Interviewer: The target is a glycosyltransferase subfamily 4-like N-terminal domain-containing protein from a candidate-phylum bacterium, and the binder is a 70-residue helical minibinder. Here are the two sequences.
Target: MRVLQVYPKHDYFTGAAMQLTDLARGLRERGHHVVVCTRPSAVWATECRRLGLLHCTLPMRRGVELRSILGLRSLVSEHGIEIVHAHKGRARTLALLAGLAGRRPRLVLNRGVSFRAWS
Starting binder: DDIDEDVIVILKNNPDLLEEYKEAIKMLKKAIKKAKEEGDKRIAKFYRDIMKRAQKIVEYFENNGAPILQ

Here is the predicted structure of the unmutated complex.
Amino acid sequence: MRVLQVYPKHDYFTGAAMQLTDLARGLRERGHHVVVCTRPSAVWATECRRLGLLHCTLPMRRGVELRSILGLRSLVSEHGIEIVHAHKGRARTLALLAGLAGRRPRLVLNRGVSFRAWS
Amino acid sequence: DDIDEDVIVILKNNPDLLEEYKEAIKMLKKAIKKAKEEGDKRIAKFYRDIMKRAQKIVEYFENNGAPILQ
């Protein structure tokens, strides 16, 4: 399964960020492809590299933001993402809007719920 | 009339997403107004197209949906 984890912040040393990376590592160890997307952050880049996780960045400064909406769609296409797990706030809004942009809308997973695109 | 069947199934299983679509529509209206004020016609159109798709989803469930259950 190919999963995009979206965390709309730049800080790493929080319970939420560490829970995200633990989940991402657990998914990868089970044979899933996992990409972690955060705001630009040297600490996130360093820690993802140390943990062997793929890391990408988007501005994600607000819930309606053209560059981040298009950027999420590019990440989904580039990595063949099947499931987007948005970690609250503006990430959920950006992911919903990214799913509606373009020819075929894809729904974004609610936190704690996963689904697969039916095609 | 063009709503993706996968969207319908997912929303029936995740009724809280409907409220998030409604909130996103509110945010899109503000973003469209700002883009028009700044003269960004292509950006305003991009957001409006997304908003119309979100509105169709909301209309579908308000007109045709079963009771919202867990």
């Amino acid at each position: 399964m190919r999963v995009l984890q979206v965390y709309p912040k730049h800080d790493y040393f929080t319970g939420a960020a560490m829970q995200l990376t633990d989940l991402a590592r657990g998914l990868r160890e089970r044979g899933h492809h996992v990409v972690v997307c955060t705001r630009p952050s040297a600490v996130w880049a360093t820690e993802c590299r140390r943990l062997g996780l793929l890391h990408c960045t988007l501005p994600m400064r607000r819930g309606v933001e053209l560059r981040s909406i298009l950027g999420l769609r590019s990440l989904v296409s580039e990595h063949g993402i099947e499931i987007v797990h948005a970690h609250k706030g503006r990430a959920r809004t950006l992911a919903l809007l990214a799913g509606l942009a373009g020819r075929r809308p894809r729904l974004v997973l609610n936190r704690g719920v996963s689904f697969r695109a039916w095609s | 009339d063009d709503i993706d069947e996968d969207v319908i199934v997912i929303l029936k299983n995740n009724p809280d997403l409907l409220e998030e679509y409604k909130e996103a529509i509110k945010m899109l209206k503000k973003a469209i107004k700002k883009a028009k004020e700044e003269g960004d016609k292509r950006i305003a159109k991009f957001y409006r197209d997304i908003m119309k798709r979100a509105q169709k989803i909301v209309e579908y469930f308000e007109n045709n949906g079963a009771p919202i259950l867990q």
Where on the target does the binder sit?

Designer: On a greasy strip with positive charge around it. Target residues Leu66, Ile69, Leu70, Leu96, Leu97, Leu100 and Ala101 lie in helices and supply most of the grease. Arg62, Arg92, Arg104 and Arg106 supply charge nearby, and loops around Val64 and Leu107 complete the site. The binder covers it mainly with its second and third helices. Both the structures and the verdicts on binding here are computed; no experiment stands behind them.

Interviewer: The starting design is the first incumbent. Take a mutant with two swaps, Asp16 to Val and Tyr47 to Ala. What do the old residues do?

Designer: Asp16, on the binder's second helix, only grazes the target's Arg92 and Asn110. Tyr47, on the third helix, lies against Val64, and its side chain hydrogen-bonds to the backbone of Leu66. With both swapped, the mutant is expected to be a weaker binder, so the incumbent stays. Neither Val16 nor Ala47 keeps a steady contact. Alanine is probably too small to replace what tyrosine does, but the swaps came together, so the blame can't be divided.

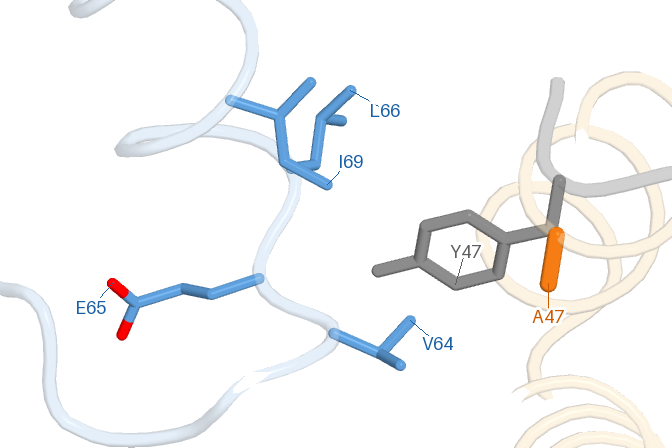
Tyr47 to Ala on the binder, old side chain gray and new one orange, with target residues Val64, Glu65, Leu66 and Ile69 in blue. Dashes in these pictures mark polar contacts in a single prediction; some don't hold up in repeat predictions, and the text doesn't count them.

Interviewer: Next, Ala31 to Gly together with Arg53 to Tyr.

Designer: Ala31, on helix two, touches Val64. Arg53, on helix three, lies along Leu100, and its side chain hydrogen-bonds to the backbone of Leu100 and Gly102. This mutant is expected to be a much weaker binder than the incumbent, which is kept. The prediction no longer settles on a trustworthy placement, so there are no new contacts to read. Losing arginine's hydrogen bonds may matter, though the glycine could share the blame.

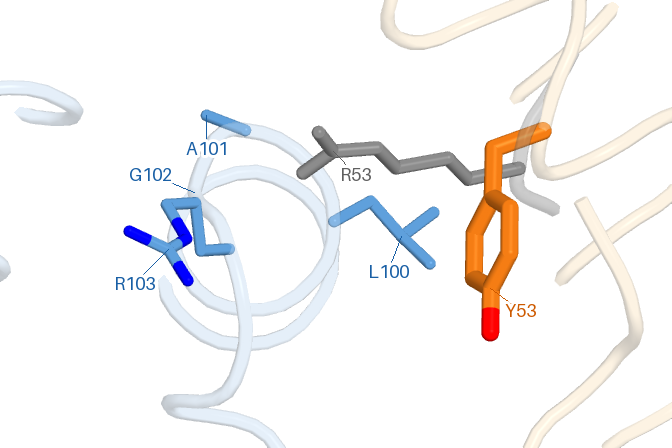
Arg53 to Tyr on the binder, shown with target residues Leu100, Ala101, Gly102 and Arg103.

Interviewer: Now a single swap, Ile50 to Asn.

Designer: Ile50 is on helix three, facing the target's Leu97, Leu100 and Ala101, so it is grease against grease. Asparagine there is predicted to cost a great deal: the mutant is expected to be a far weaker binder, and the incumbent holds. Again no dependable docked arrangement emerges. The likely reason is that a polar side chain is a poor partner for such an oily surface.

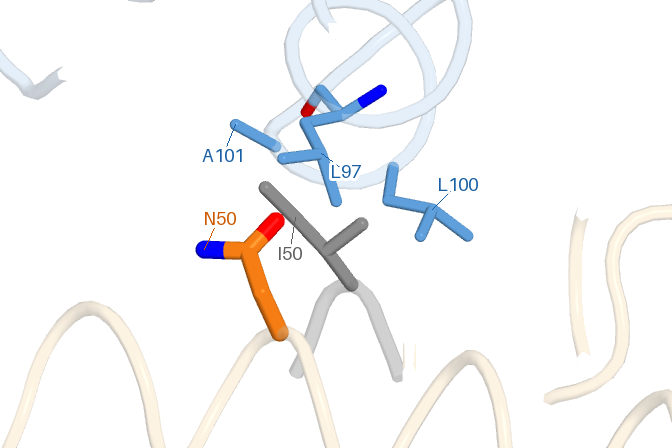
Ile50 to Asn on the binder, shown with target residues Leu97, Leu100 and Ala101.

Interviewer: And histidine at the same place, Ile50 to His?

Designer: The old contacts are the same three, Leu97, Leu100 and Ala101. Compared with the incumbent, this mutant too is expected to be a much weaker binder, and it is dropped. The model can't place the complex with any certainty. Histidine is larger than asparagine but still polar, which probably counts against it here.

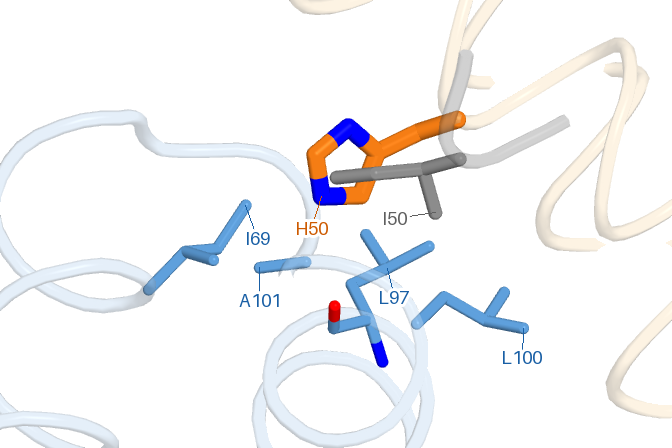
Ile50 to His on the binder, shown with target residues Ile69, Leu97, Leu100 and Ala101.

Interviewer: Moving to helix two: Tyr21 to Asn.

Designer: Tyr21 lays its ring on the target's Leu96 and Leu100. Without that ring, the mutant is expected to be a far weaker binder, and the incumbent stands. No reliable pose is left to inspect. Asparagine is smaller and more polar, so it presumably can't cover the two leucines as tyrosine does.

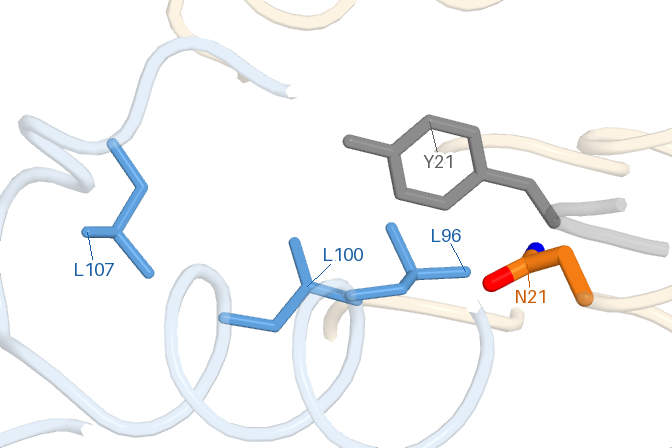
Tyr21 to Asn on the binder, shown with target residues Leu96, Leu100 and Leu107.

Interviewer: Then a pair, Asp6 to Tyr and Phe46 to Tyr.

Designer: Asp6, on helix one, has no steady contact with the target. Phe46, on helix three, covers Leu66, Ile69, Leu70 and Ala101. The mutant is expected to bind about as well as the incumbent, and neither swap is carried forward. Tyr6 now rests on Arg106, while Tyr46 keeps only Leu66. A gain at one position may be offsetting a loss at the other, but the pair can't show that.

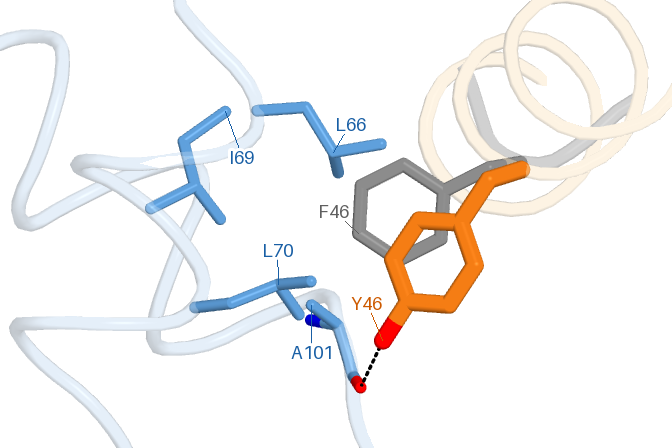
Phe46 to Tyr on the binder, shown with target residues Leu66, Ile69, Leu70 and Ala101.

Interviewer: Back to position 50, with a charge this time: Ile50 to Glu.

Designer: The incumbent still has isoleucine there, against Leu97, Leu100 and Ala101. With glutamate, the mutant is expected to be a much weaker binder, and it goes no further. The predicted complex is too uncertain to give contacts. A negative charge facing a greasy patch is probably costly, since nothing oily can repay it for leaving water.

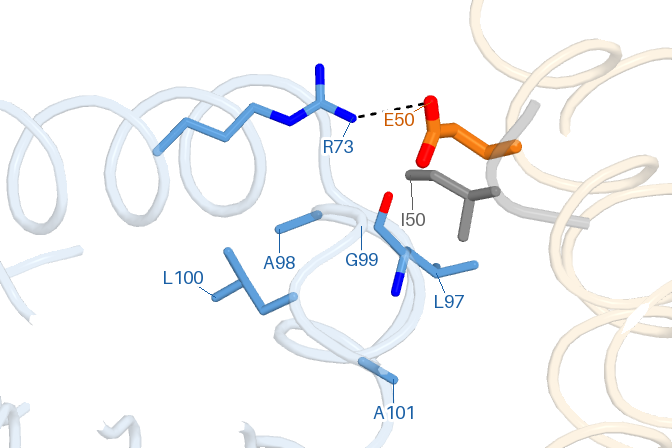
Ile50 to Glu on the binder, shown with target residues Arg73, Leu97, Ala98, Gly99, Leu100 and Ala101.

Interviewer: What about Tyr47 to His, alone?

Designer: Tyr47 touches Val64 and hydrogen-bonds through its side chain to the backbone of Leu66. No real difference is predicted: the mutant is expected to match the incumbent, which remains. His47 touches Val64, Glu65 and Leu66, although the hydrogen bond is no longer seen. Nearby, the binder's Ile50 picks up Ile69 and its Ile43 lets go of Leu66. Histidine is also a ring with polar atoms, which may be why it can stand in for tyrosine.

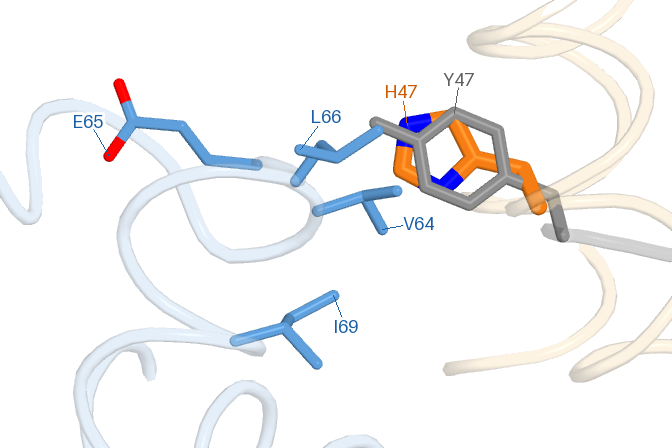
Tyr47 to His on the binder, shown with target residues Val64, Glu65, Leu66 and Ile69.

Interviewer: Another pair on helix three: Ile50 to Tyr and Ala54 to Leu.

Designer: Ile50 has its usual three partners, and Ala54 only brushes Leu100. Both swaps add bulk. The result is expected to be a far weaker binder than the incumbent, so neither is kept. The modelled placement can't be trusted. There may simply be too little room for the extra size, but whether Tyr50 or Leu54 is the greater problem stays open.

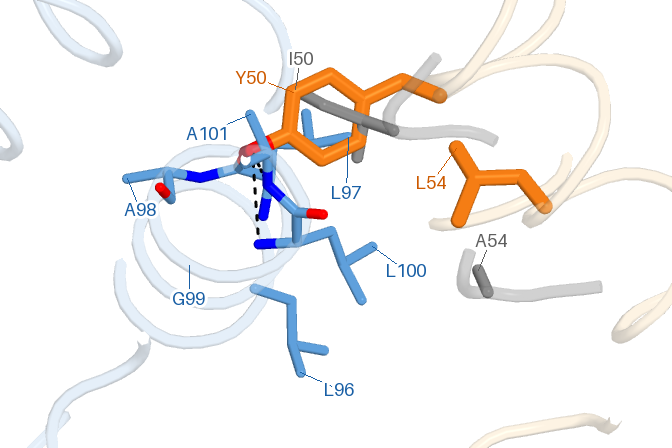
Ile50 to Tyr and Ala54 to Leu on the binder, shown with target residues Leu96, Leu97, Ala98, Gly99, Leu100 and Ala101.

Interviewer: Tyr47 to His returns, now with Asn14 to Tyr.

Designer: Asn14 sits in a loop with no steady contact, and Tyr47 has the contacts already described. Together the swaps are expected to make a weaker binder than the incumbent, which stays. Tyr14 reaches Leu109, and His47 keeps Val64. Ile50 also gains Ile69, and Arg53 gains Pro105. His47 alone is predicted to be neutral, so the drop seems to come with Tyr14, even though it makes a new contact. The contacts don't explain why.

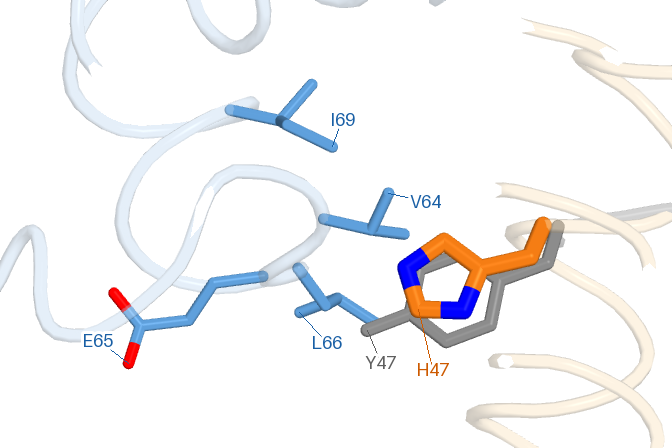
Tyr47 to His on the binder, in the mutant that also has Asn14 to Tyr, shown with target residues Val64, Glu65, Leu66 and Ile69.

Interviewer: On helix one, Ile10 to Ser.

Designer: Ile10 only skims the target's Leu107. The mutant with serine is expected to be a stronger binder, and it becomes the new incumbent, so Ser10 is carried forward. Its contacts are just as light, now with Val108 and Leu109. They don't account for the gain. One possibility is that a small polar side chain suits this thinly covered edge better than an oily one.

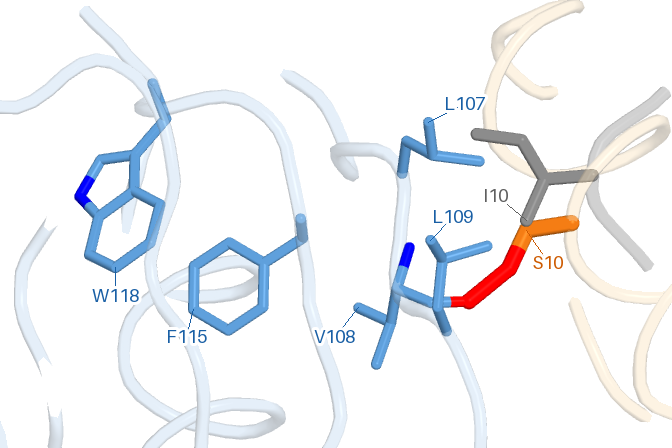
Ile10 to Ser on the binder, shown with target residues Leu107, Val108, Leu109, Phe115 and Trp118.

Interviewer: On top of Ser10, a pair: Glu20 to Phe and Ile50 to Leu.

Designer: Glu20, on helix two, forms a salt bridge with the target's Arg92. Ile50 still faces Leu97, Leu100 and Ala101. With both swaps, the mutant is expected to be a stronger binder than the incumbent and takes its place, so Phe20 and Leu50 join Ser10. Phe20 gives up the salt bridge but still lies on Arg92, as aromatic rings often do with positive charges. Leu50 keeps all three of its partners. Elsewhere, Ser10's side chain now hydrogen-bonds to the backbone of Leu107, and Leu17 and Tyr21 reach Leu107 too. Which swap earns the gain isn't clear from this pair.

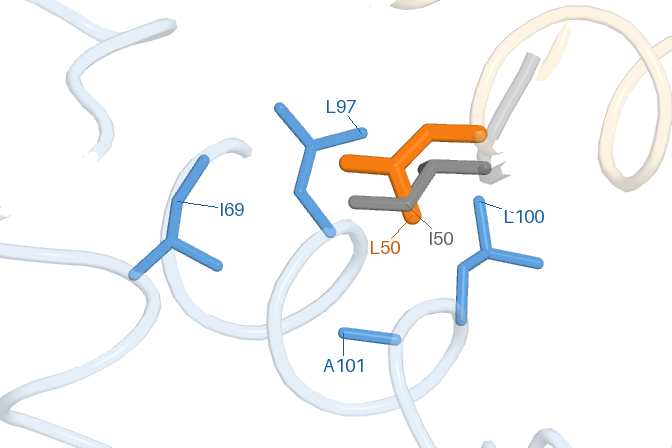
Ile50 to Leu on the binder, shown with target residues Ile69, Leu97, Leu100 and Ala101.

Interviewer: From that new incumbent, Met27 to Gln along with Leu50 to Ile.

Designer: Met27, on helix two, covers Gly63, Val64 and Thr93. Leu50 has its three greasy neighbours. The mutant is expected to be a weaker binder, and the incumbent is unchanged. Gln27 only grazes Met27's old partners, while Ile50 touches the same three residues as Leu50. Ser10's hydrogen bond and a salt bridge from the binder's Glu23 to Arg92 also disappear. Glutamine's polarity may hurt beside Val64, but this pair alone can't separate it from the change at 50.

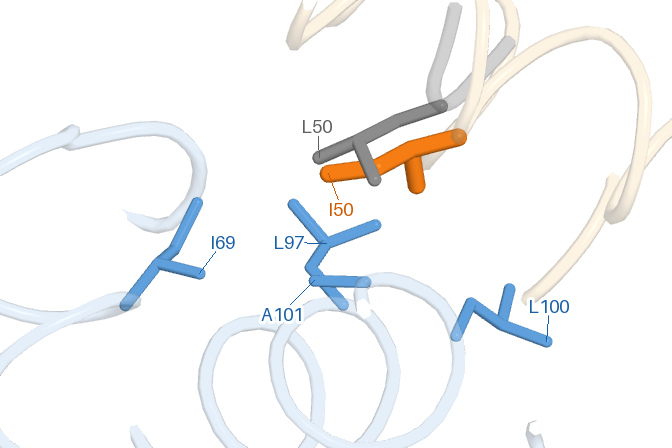
Leu50 to Ile on the binder, in the mutant that also has Met27 to Gln, shown with target residues Ile69, Leu97, Leu100 and Ala101.

Interviewer: So try Leu50 to Ile by itself.

Designer: Leu50 starts from the same contacts, Leu97, Leu100 and Ala101. Even alone, the swap is expected to give a weaker binder than the incumbent, so Leu50 stays. Ile50 touches the same three residues, and Phe20 even gains Thr93 and Leu96. Against that, Leu17 loses Leu107, Glu23 loses its salt bridge with Arg92, and Leu28 loses Val64. The two side chains are equally greasy and differ only in where they branch, so shape is the likely reason. It also means the previous mutant's drop needs no help from Gln27.

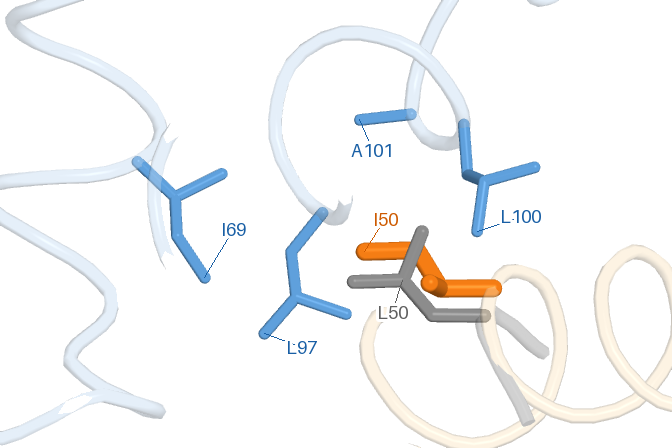
Leu50 to Ile on the binder, as a single swap, shown with target residues Ile69, Leu97, Leu100 and Ala101.

Interviewer: Arg42 to Lys, on helix three?

Designer: Arg42 has no steady contact with the target. The mutant is expected to be level with the incumbent, and the arginine is kept. Lys42 doesn't touch the target either. One positive charge replaces another away from the interface, so little should change.

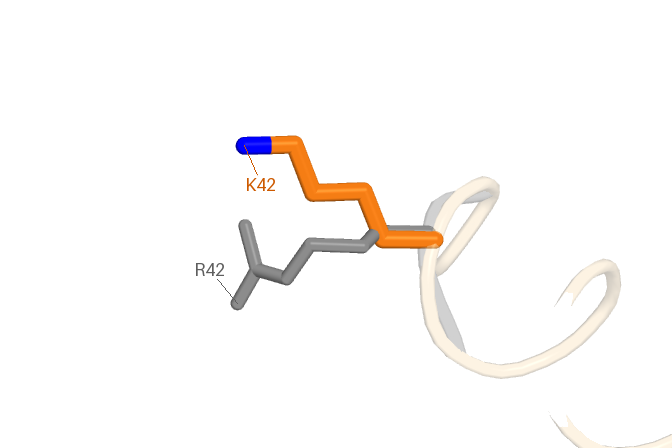
Arg42 to Lys on the binder, with no target residue close enough to be drawn.

Interviewer: And a pair, Asp4 to Ala with Leu28 to Thr?

Designer: Asp4, in the loop before helix one, forms a salt bridge with the target's Arg104. Leu28, on helix two, lies on Val64 and Leu97. Despite those contacts, the mutant is expected to be about as strong a binder as the incumbent, which is retained. Ala4 just grazes Pro105, and Thr28 hardly reaches Val64 and Leu97. The contacts would suggest a loss, and they don't explain why none is predicted.

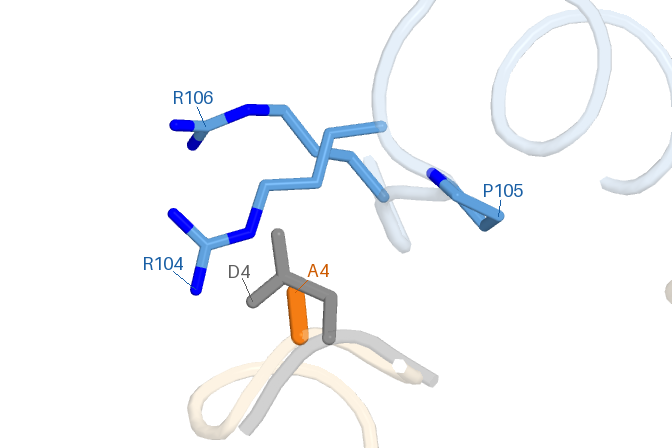
Asp4 to Ala on the binder, shown with target residues Arg104, Pro105 and Arg106.

Interviewer: Which design stands at the end, and how does it compare with the start?

Designer: The one carrying Ile10 to Ser, Glu20 to Phe and Ile50 to Leu. It is expected to be a much stronger binder than the starting design, and its interface is predicted with confidence.
Final binder: DDIDEDVIVSLKNNPDLLEFYKEAIKMLKKAIKKAKEEGDKRIAKFYRDLMKRAQKIVEYFENNGAPILQ

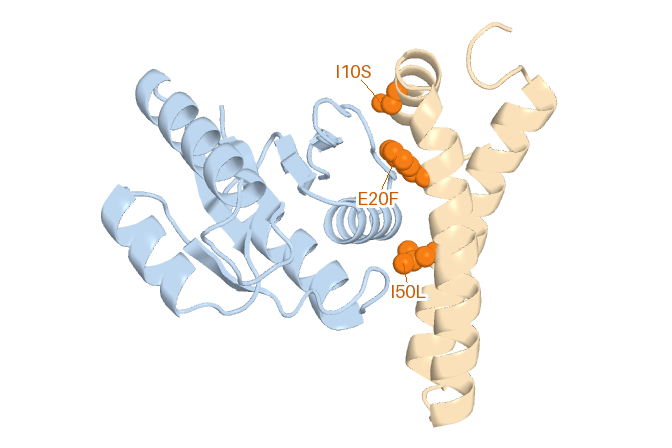
The whole final complex, target pale blue and binder pale orange, with the side chains that differ from the start as orange spheres.

Interviewer: What, then, does this target want from a binder?

Designer: Above all, the predictions favor a well-fitted greasy side chain at position 50, against Leu97, Leu100 and Ala101. Leucine is preferred to isoleucine, and asparagine, histidine and glutamate are all to be avoided. Tyrosine looks bad too, though it was only seen with Leu54.

Position 21 wants an aromatic ring over Leu96 and Leu100, not asparagine. Position 47 accepts tyrosine or histidine beside Val64 and Leu66; alanine looks too small, with the caution that it came with Val16. At position 10, small, polar serine is favored over isoleucine.

Other lessons are less certain. Phe20 on Arg92 belongs to the best design, but its own share of the gain is unknown. Keeping Arg53 and Ala31 is prudent, since changing both is predicted to be very costly. Phe46 covers more of the greasy strip than tyrosine does, yet that swap, paired with Tyr6, makes no predicted difference. Position 27 is unresolved, and a tyrosine at 14 is best avoided.

Position 42 looks free to vary between arginine and lysine. Asp4 and Leu28 seem replaceable together, which is a reminder that a visible contact isn't always one the predicted binding depends on.